Tuning a nanobody against acylphosphatase

A tryptophan sits on a helix of acylphosphatase from Bacteroidota, amid polar and hydrophobic neighbours. That helix and the strands beside it form the site for a 120-residue nanobody. All structures and binding outcomes here come from computation, not measurement.

Target sequence, possibly a single domain: MNTAIQIYVSGTLWKRGFRFYSMQKAVEYGICGTVNYGESHHEIIIHAEGDEKAIEKFVQWCSVGSPSCRIKKIETKPVGFLNYKTFDIIEN

Starting nanobody: QVKLQQSGGGLVQPGGSLRLSCAASESISRPYSMGWYRQAPGNQRELVATIGIVGTTKYADSVKGRFTISRDNAKNTVYLQMNNLEPGDTAVYYCNLKEYYGLDITYDYWGQGTQVTVSS

Here is the predicted structure of the unmutated complex.
Amino acid sequence: MNTAIQIYVSGTLWKRGFRFYSMQKAVEYGICGTVNYGESHHEIIIHAEGDEKAIEKFVQWCSVGSPSCRIKKIETKPVGFLNYKTFDIIEN
Amino acid sequence: QVKLQQSGGGLVQPGGSLRLSCAASESISRPYSMGWYRQAPGNQRELVATIGIVGTTKYADSVKGRFTISRDNAKNTVYLQMNNLEPGDTAVYYCNLKEYYGLDITYDYWGQGTQVTVSS
Repeated sequence: MNTAIQIYVSGTLWKRGFRFYSMQKAVEYGICGTVNYGESHHEIIIHAEGDEKAIEKFVQWCSVGSPSCRIKKIETKPVGFLNYKTFDIIEN
Repeated sequence: QVKLQQSGGGLVQPGGSLRLSCAASESISRPYSMGWYRQAPGNQRELVATIGIVGTTKYADSVKGRFTISRDNAKNTVYLQMNNLEPGDTAVYYCNLKEYYGLDITYDYWGQGTQVTVSS
């Protein structure tokens, strides 16, 4: 069963590779969507579409993050499908 | 430490309805799932319903179509709406919250239990 969510990751994230590692995990789990910094470099916003179980594993990975980051909080909310075919870093 | 505070329950006639609530005492910063289990006298505790990290629900066959689990993330609260109750639903109902770090469960919290009795 497919689902679409937005994930808010808070913590120490700037220049620590989180976005690139998230792309690797998204490919591994078959997840499409986007990743970008929020209003500050202390927040990353992810749109994720995919199988429900894969999305759960991806959110669980976000609690660990890249090796050098420090994750403070994870929040999720359901969103509408945008039907992404890839998972991409979006510049803000 | 997170504490789970349950409310609801009680005595109801067959065919009746009850709503159970379970609130976590504080905000949870990591991914978590919640669920309801029940235990009747002389039986092992059994799964009733779970709601996962991203809202995926799972139900025991015996309650499917009659019970609905839902979640309010802002309040860290899970609900169980129980419709068309049967005497076989009589049990102590327990709320559960599992907190994850990566794939590991780091904490497994249980509520105090609430009695649901379905009797004519």

Numbering runs sequentially along each chain, without an antibody scheme. At the start, the nanobody's CDR1 loop meets target Val59, Ser63 and Ile74, CDR2 lies along the helix from Glu52 to Gln60, and CDR3 reaches Gln60, Ser63 and Val64. Every mutation is in the nanobody, and each variant is compared with the baseline, the best design so far.

Q: What does Y100L do in CDR3?

A: It comes out behind in the prediction. Tyr100 rests against target Gln60, while the leucine variant has no reliable pose. A flat ring may suit that glutamine better than a branched chain.

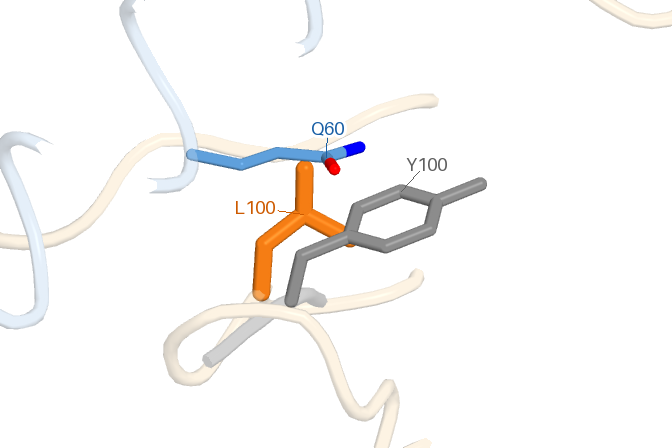
Y100L beside target Gln60, with the old side chain gray, the new one orange and target residues blue. The close-ups each come from a single predicted structure, whose polar contacts are dashed; some don't hold up in repeat predictions, and the text doesn't count them.

Q: How does I53V fare in CDR2?

A: It is predicted to be neutral, so Ile53 stays. Valine keeps the packing on target Val59 and Gln60 and adds Glu56. Nanobody Pro31 picks up Gln60, while Val54 loses target Ile5. Either branched hydrophobic residue seems to fit.

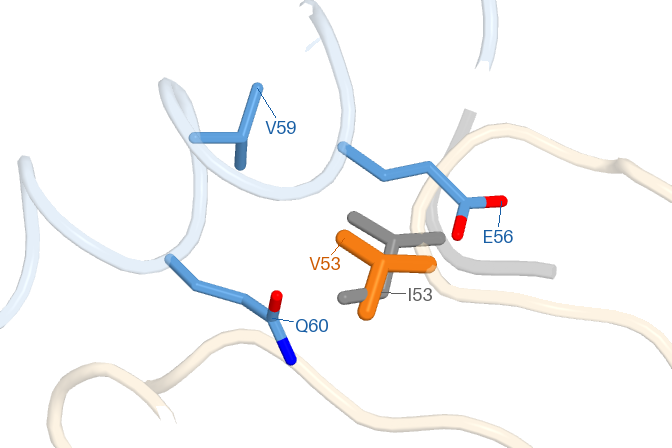
I53V with target Glu56, Val59 and Gln60.

Q: What about Y101E in CDR3?

A: Predicted binding is weaker. Tyr101 covers target Ser63 and Val64, and with glutamate the pose becomes uncertain. A carboxylate is probably a poor cover for this uncharged patch.

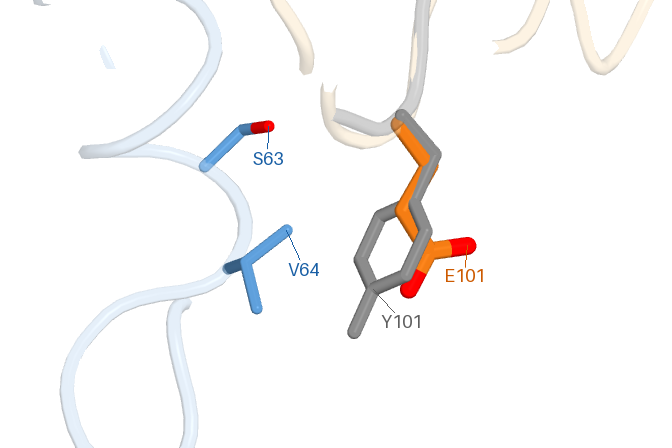
Y101E with target Ser63 and Val64.

Q: What happens with L103N, also in CDR3?

A: It comes out ahead in the prediction and becomes the baseline. Leu103 only grazes target Lys57 and Gln60, whereas asparagine hydrogen-bonds to Gln60, as does the backbone of nanobody Gly102. Val54 loses target Ile55, but engaging Gln60 more closely appears to outweigh that.

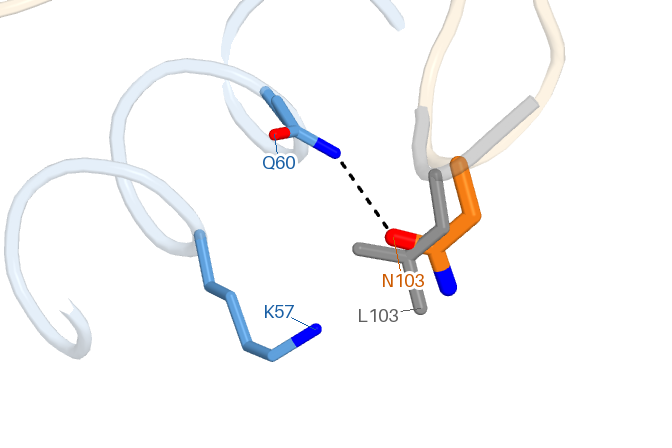
L103N with target Lys57 and Gln60.

Q: How does Y101R compare?

A: It scores far below the baseline. Tyrosine's packing on target Ser63 and Val64 gives way to an unresolved pose. In this design, the long charged chain apparently cannot stand in for the ring.

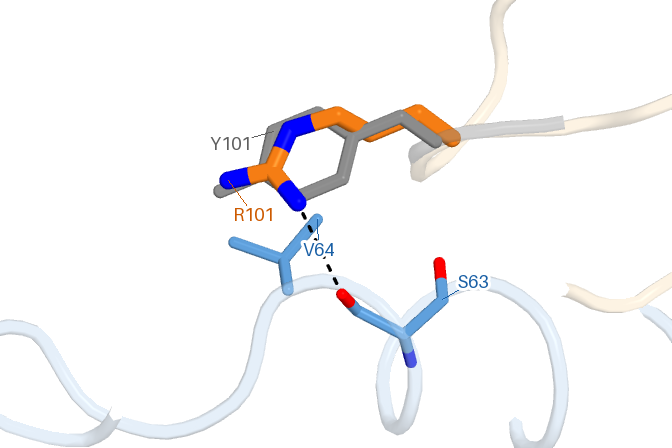
Y101R with target Ser63 and Val64.

Q: What does I53G do?

A: It is predicted to be strongly deleterious. Ile53 lies against target Val59 and Gln60, its backbone now bonded to Glu56, and the glycine variant cannot be placed reliably. Removing the side chain likely costs hydrophobic contact and loosens CDR2.

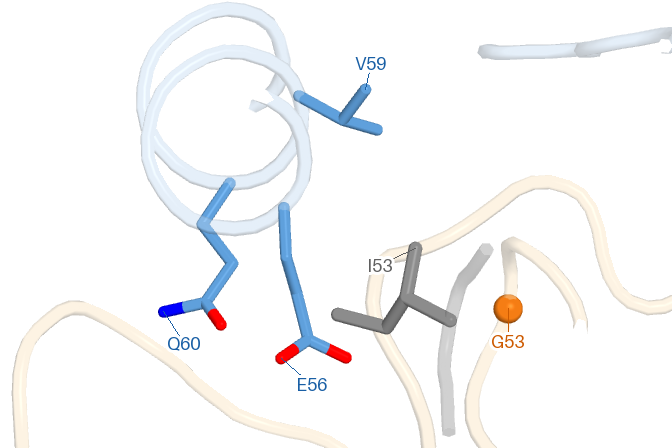
I53G, overlaid on the earlier design's pose, with target Glu56, Val59 and Gln60.

Q: And Y100R?

A: Predicted binding is much weaker. The ring that lay on target Gln60 is gone, and no dependable pose emerges. As with leucine, the missing aromatic face may be the cause.

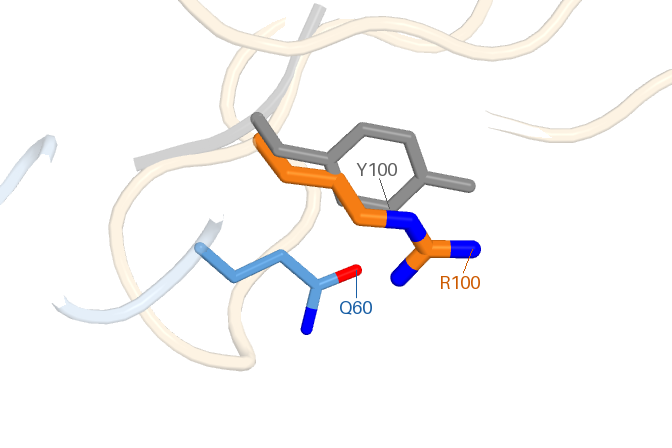
Y100R beside target Gln60.

Q: What follows from V54P in CDR2?

A: The variant falls far behind in the prediction. Val54 leans on target Glu56, but proline leaves the pose in doubt. It changes the side chain's shape, restricts the backbone and removes an amide hydrogen, any of which could upset the loop.

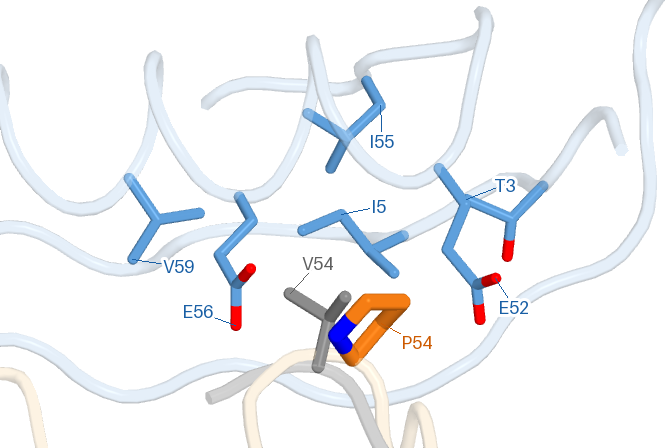
V54P, overlaid on the earlier design's pose, with target residues including Ile5, Glu52 and Glu56.

Q: How does R30F fare in CDR1?

A: It is predicted to be beneficial and is carried forward. Arg30 has no consistent partner, while phenylalanine settles against target Ser63, Ile71 and Lys72. The ring probably gains by covering nonpolar surface at the strand, even though nanobody Gly102 loses a backbone-to-backbone hydrogen bond with Gln60.

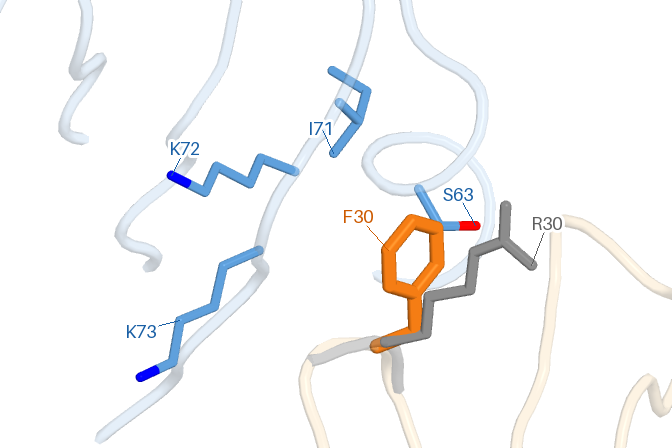
R30F with target Ser63, Ile71, Lys72 and Lys73.

Q: What about V54A?

A: It scores well below the baseline. Valine's contact with target Glu56 has no clear replacement, since the alanine variant lacks a trustworthy pose. Together with proline, this suggests that valine's branched shape matters.

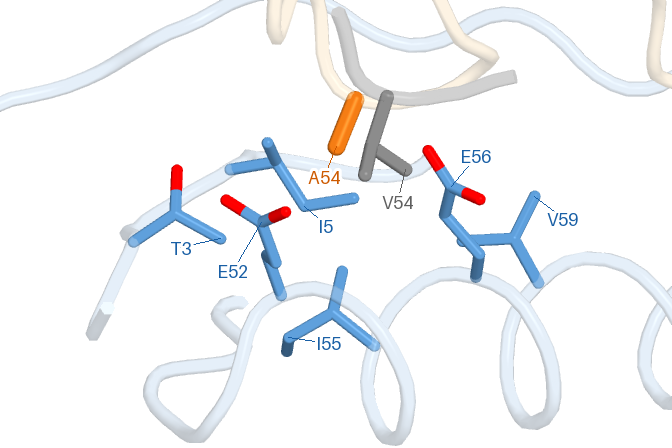
V54A with target residues including Ile5, Glu52 and Glu56.

Q: What does F30Q do?

A: Predicted binding weakens. Glutamine only brushes target Ser63, Ile71 and Lys72, where phenylalanine sits snugly. A flexible polar chain seems unable to supply the same broad nonpolar contact.

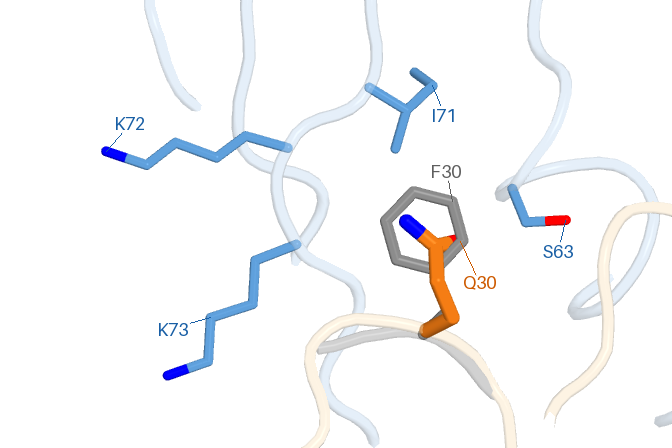
F30Q with target Ser63, Ile71, Lys72 and Lys73.

Q: How do Y100W and Y101L work together?

A: The pair comes out far behind in the prediction. Trp100 packs against target Gln60 and makes a backbone hydrogen bond to Ser63, both of which Tyr100 only skims in this baseline. Leu101, however, hardly reaches Ser63 and Val64. Nanobody Ser29, Pro31 and Gly102 also lose contacts with target Lys73, Ser63 and Gln60, respectively. Neither mutation can be blamed individually.

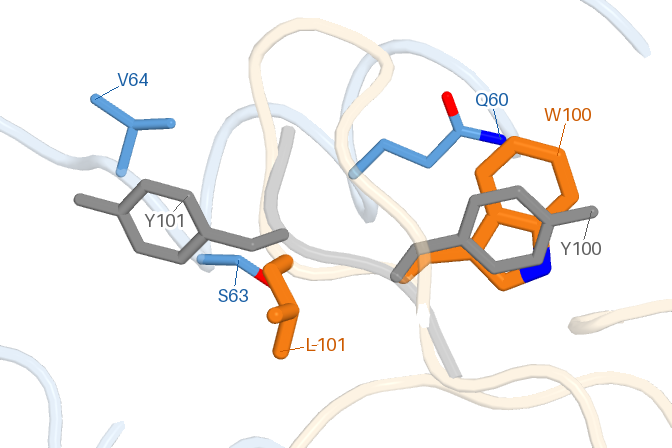
Y100W and Y101L with target Gln60, Ser63 and Val64.

Q: What about T56G in CDR2 combined with Y101R?

A: The pair scores above the baseline, and both are kept. Thr56 packs on and hydrogen-bonds to target Glu52, while glycine bonds to it through the backbone. Arg101 gives up Val64 but stays against Ser63 and hydrogen-bonds to the backbones of Ser63 and Ile71. Nanobody Asn103 loses its bond to Gln60.

Y101R alone was strongly deleterious in the earlier prediction, so context matters. Gly56 or the since-added Phe30 may let arginine settle, but no variant separates these possibilities.

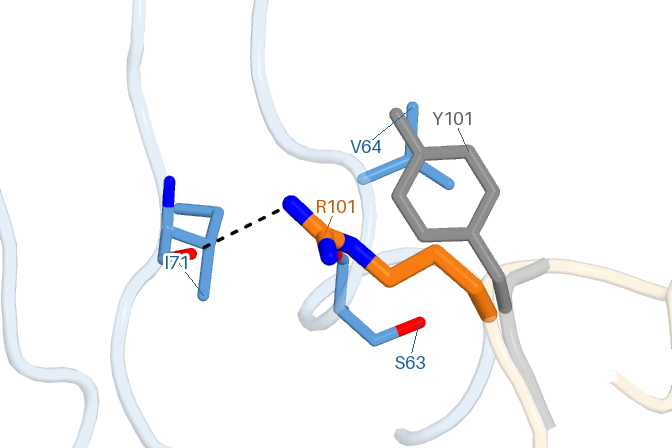
Y101R with target Ser63, Val64 and Ile71.

Q: How does Y100R fare on this baseline?

A: It is again predicted to be strongly deleterious. Both tyrosine and arginine make only glancing contact with target Gln60 and Ser63, and nanobody Gly102 loses its backbone bond to Gln60. These contacts hardly explain so large a drop; perhaps the ring helps shape CDR3.

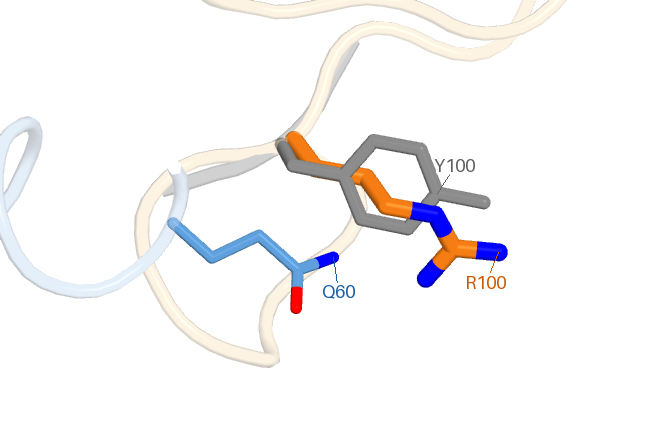
Y100R beside target Gln60.

Q: What happens with F30W?

A: It comes out behind in the prediction. Tryptophan keeps phenylalanine's contacts with target Ile71 and Lys72 and adds Ser63, but nanobody Arg101 loses its bond to the Ile71 backbone. The larger ring may crowd its neighbour.

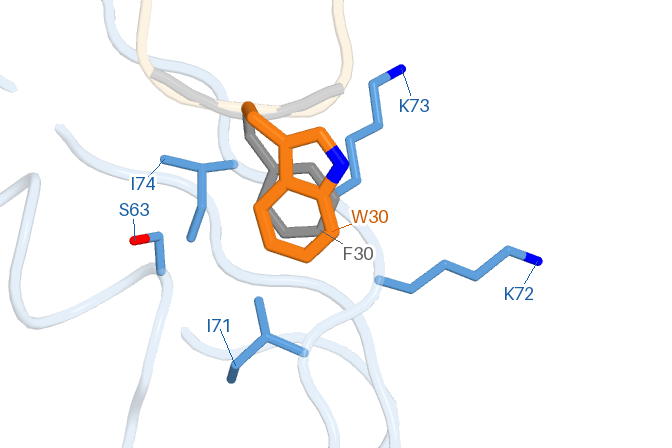
F30W with target Ser63 and Ile71 through Ile74.

Q: What does P31Y do in CDR1?

A: Predicted binding drops sharply. Pro31 nestles among target Val59, Ser63 and Ile74, whereas the tyrosine variant finds no convincing pose. The space probably suits a compact residue, and proline may also stiffen the loop.

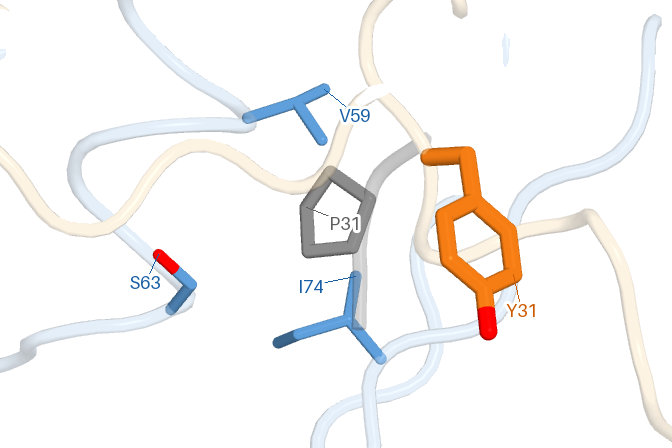
P31Y, overlaid on the earlier design's pose, with target Val59, Ser63 and Ile74.

Q: How does N103V compare?

A: Predicted binding is stronger, making this the new baseline. Asn103 by now scarcely meets target Gln60, while valine packs against both Gln60 and Trp61. Nanobody Val54 gains contact with target Ile5 and Glu52 and a backbone bond to Glu56, although Pro31 and Arg101 let go of Ser63. A short nonpolar branch plausibly fits beside the tryptophan, where the original leucine made no such contact.

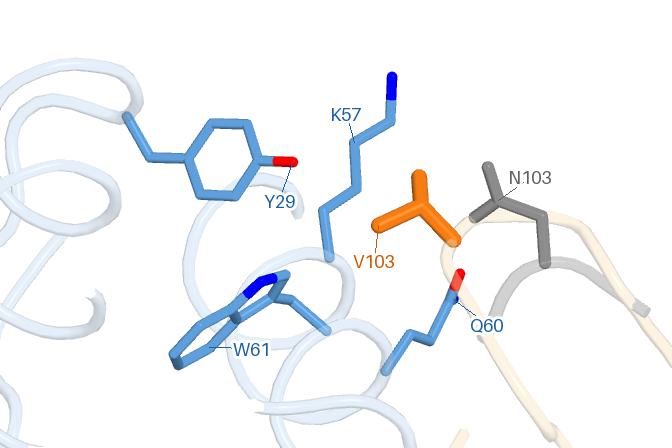
N103V with target Tyr29, Lys57, Gln60 and Trp61.

Q: What about Y100F?

A: It is predicted to be neutral, so tyrosine stays. Both residues lie against target Gln60 and make a backbone hydrogen bond to Ser63, suggesting that the hydroxyl is dispensable.

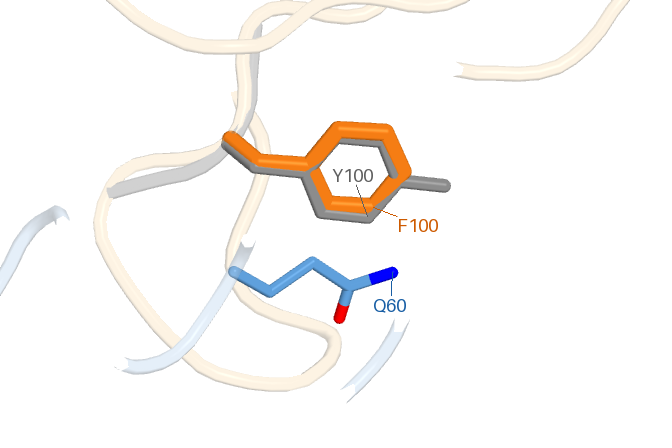
Y100F beside target Gln60.

The best design carries R30F, T56G, Y101R and L103V. It comes out far ahead of the start in the prediction, with a confidently modelled interface.

Final nanobody: QVKLQQSGGGLVQPGGSLRLSCAASESISFPYSMGWYRQAPGNQRELVATIGIVGGTKYADSVKGRFTISRDNAKNTVYLQMNNLEPGDTAVYYCNLKEYRGVDITYDYWGQGTQVTVSS

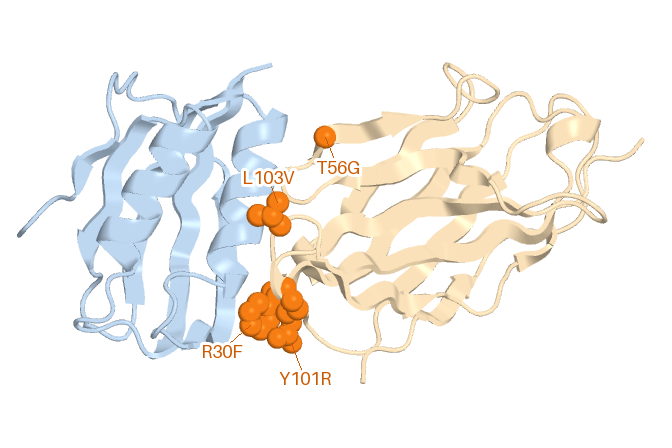
The final complex, with the target pale blue, the nanobody pale orange and side chains that differ from the start as orange spheres.

So what does this target want? At the strand, the predictions favor nanobody Phe30 over target Ile71 and Lys72, and compact Pro31 against Val59 and Ile74, with Ser29 pairing backbones with Ile74. Along the helix, they favor isoleucine or valine at nanobody position 53 and valine at 54, while the backbones of Ile53, Val54 and Gly56 bond to target Glu56 and Glu52. Around target Gln60 and Trp61, they favor tyrosine or phenylalanine at nanobody position 100 and valine at 103, with the Asp104 backbone bonding to Gln60. Arg101 is supported only in the company of Gly56 and Phe30, and has no firm target contact in the final model.

The predictions argue against glutamine or tryptophan at nanobody position 30, tyrosine at 31, glycine at 53, alanine or proline at 54, leucine or arginine at 100, and glutamate at 101. Mostly, they favor closely fitted nonpolar side chains, with backbone groups supplying the hydrogen bonds.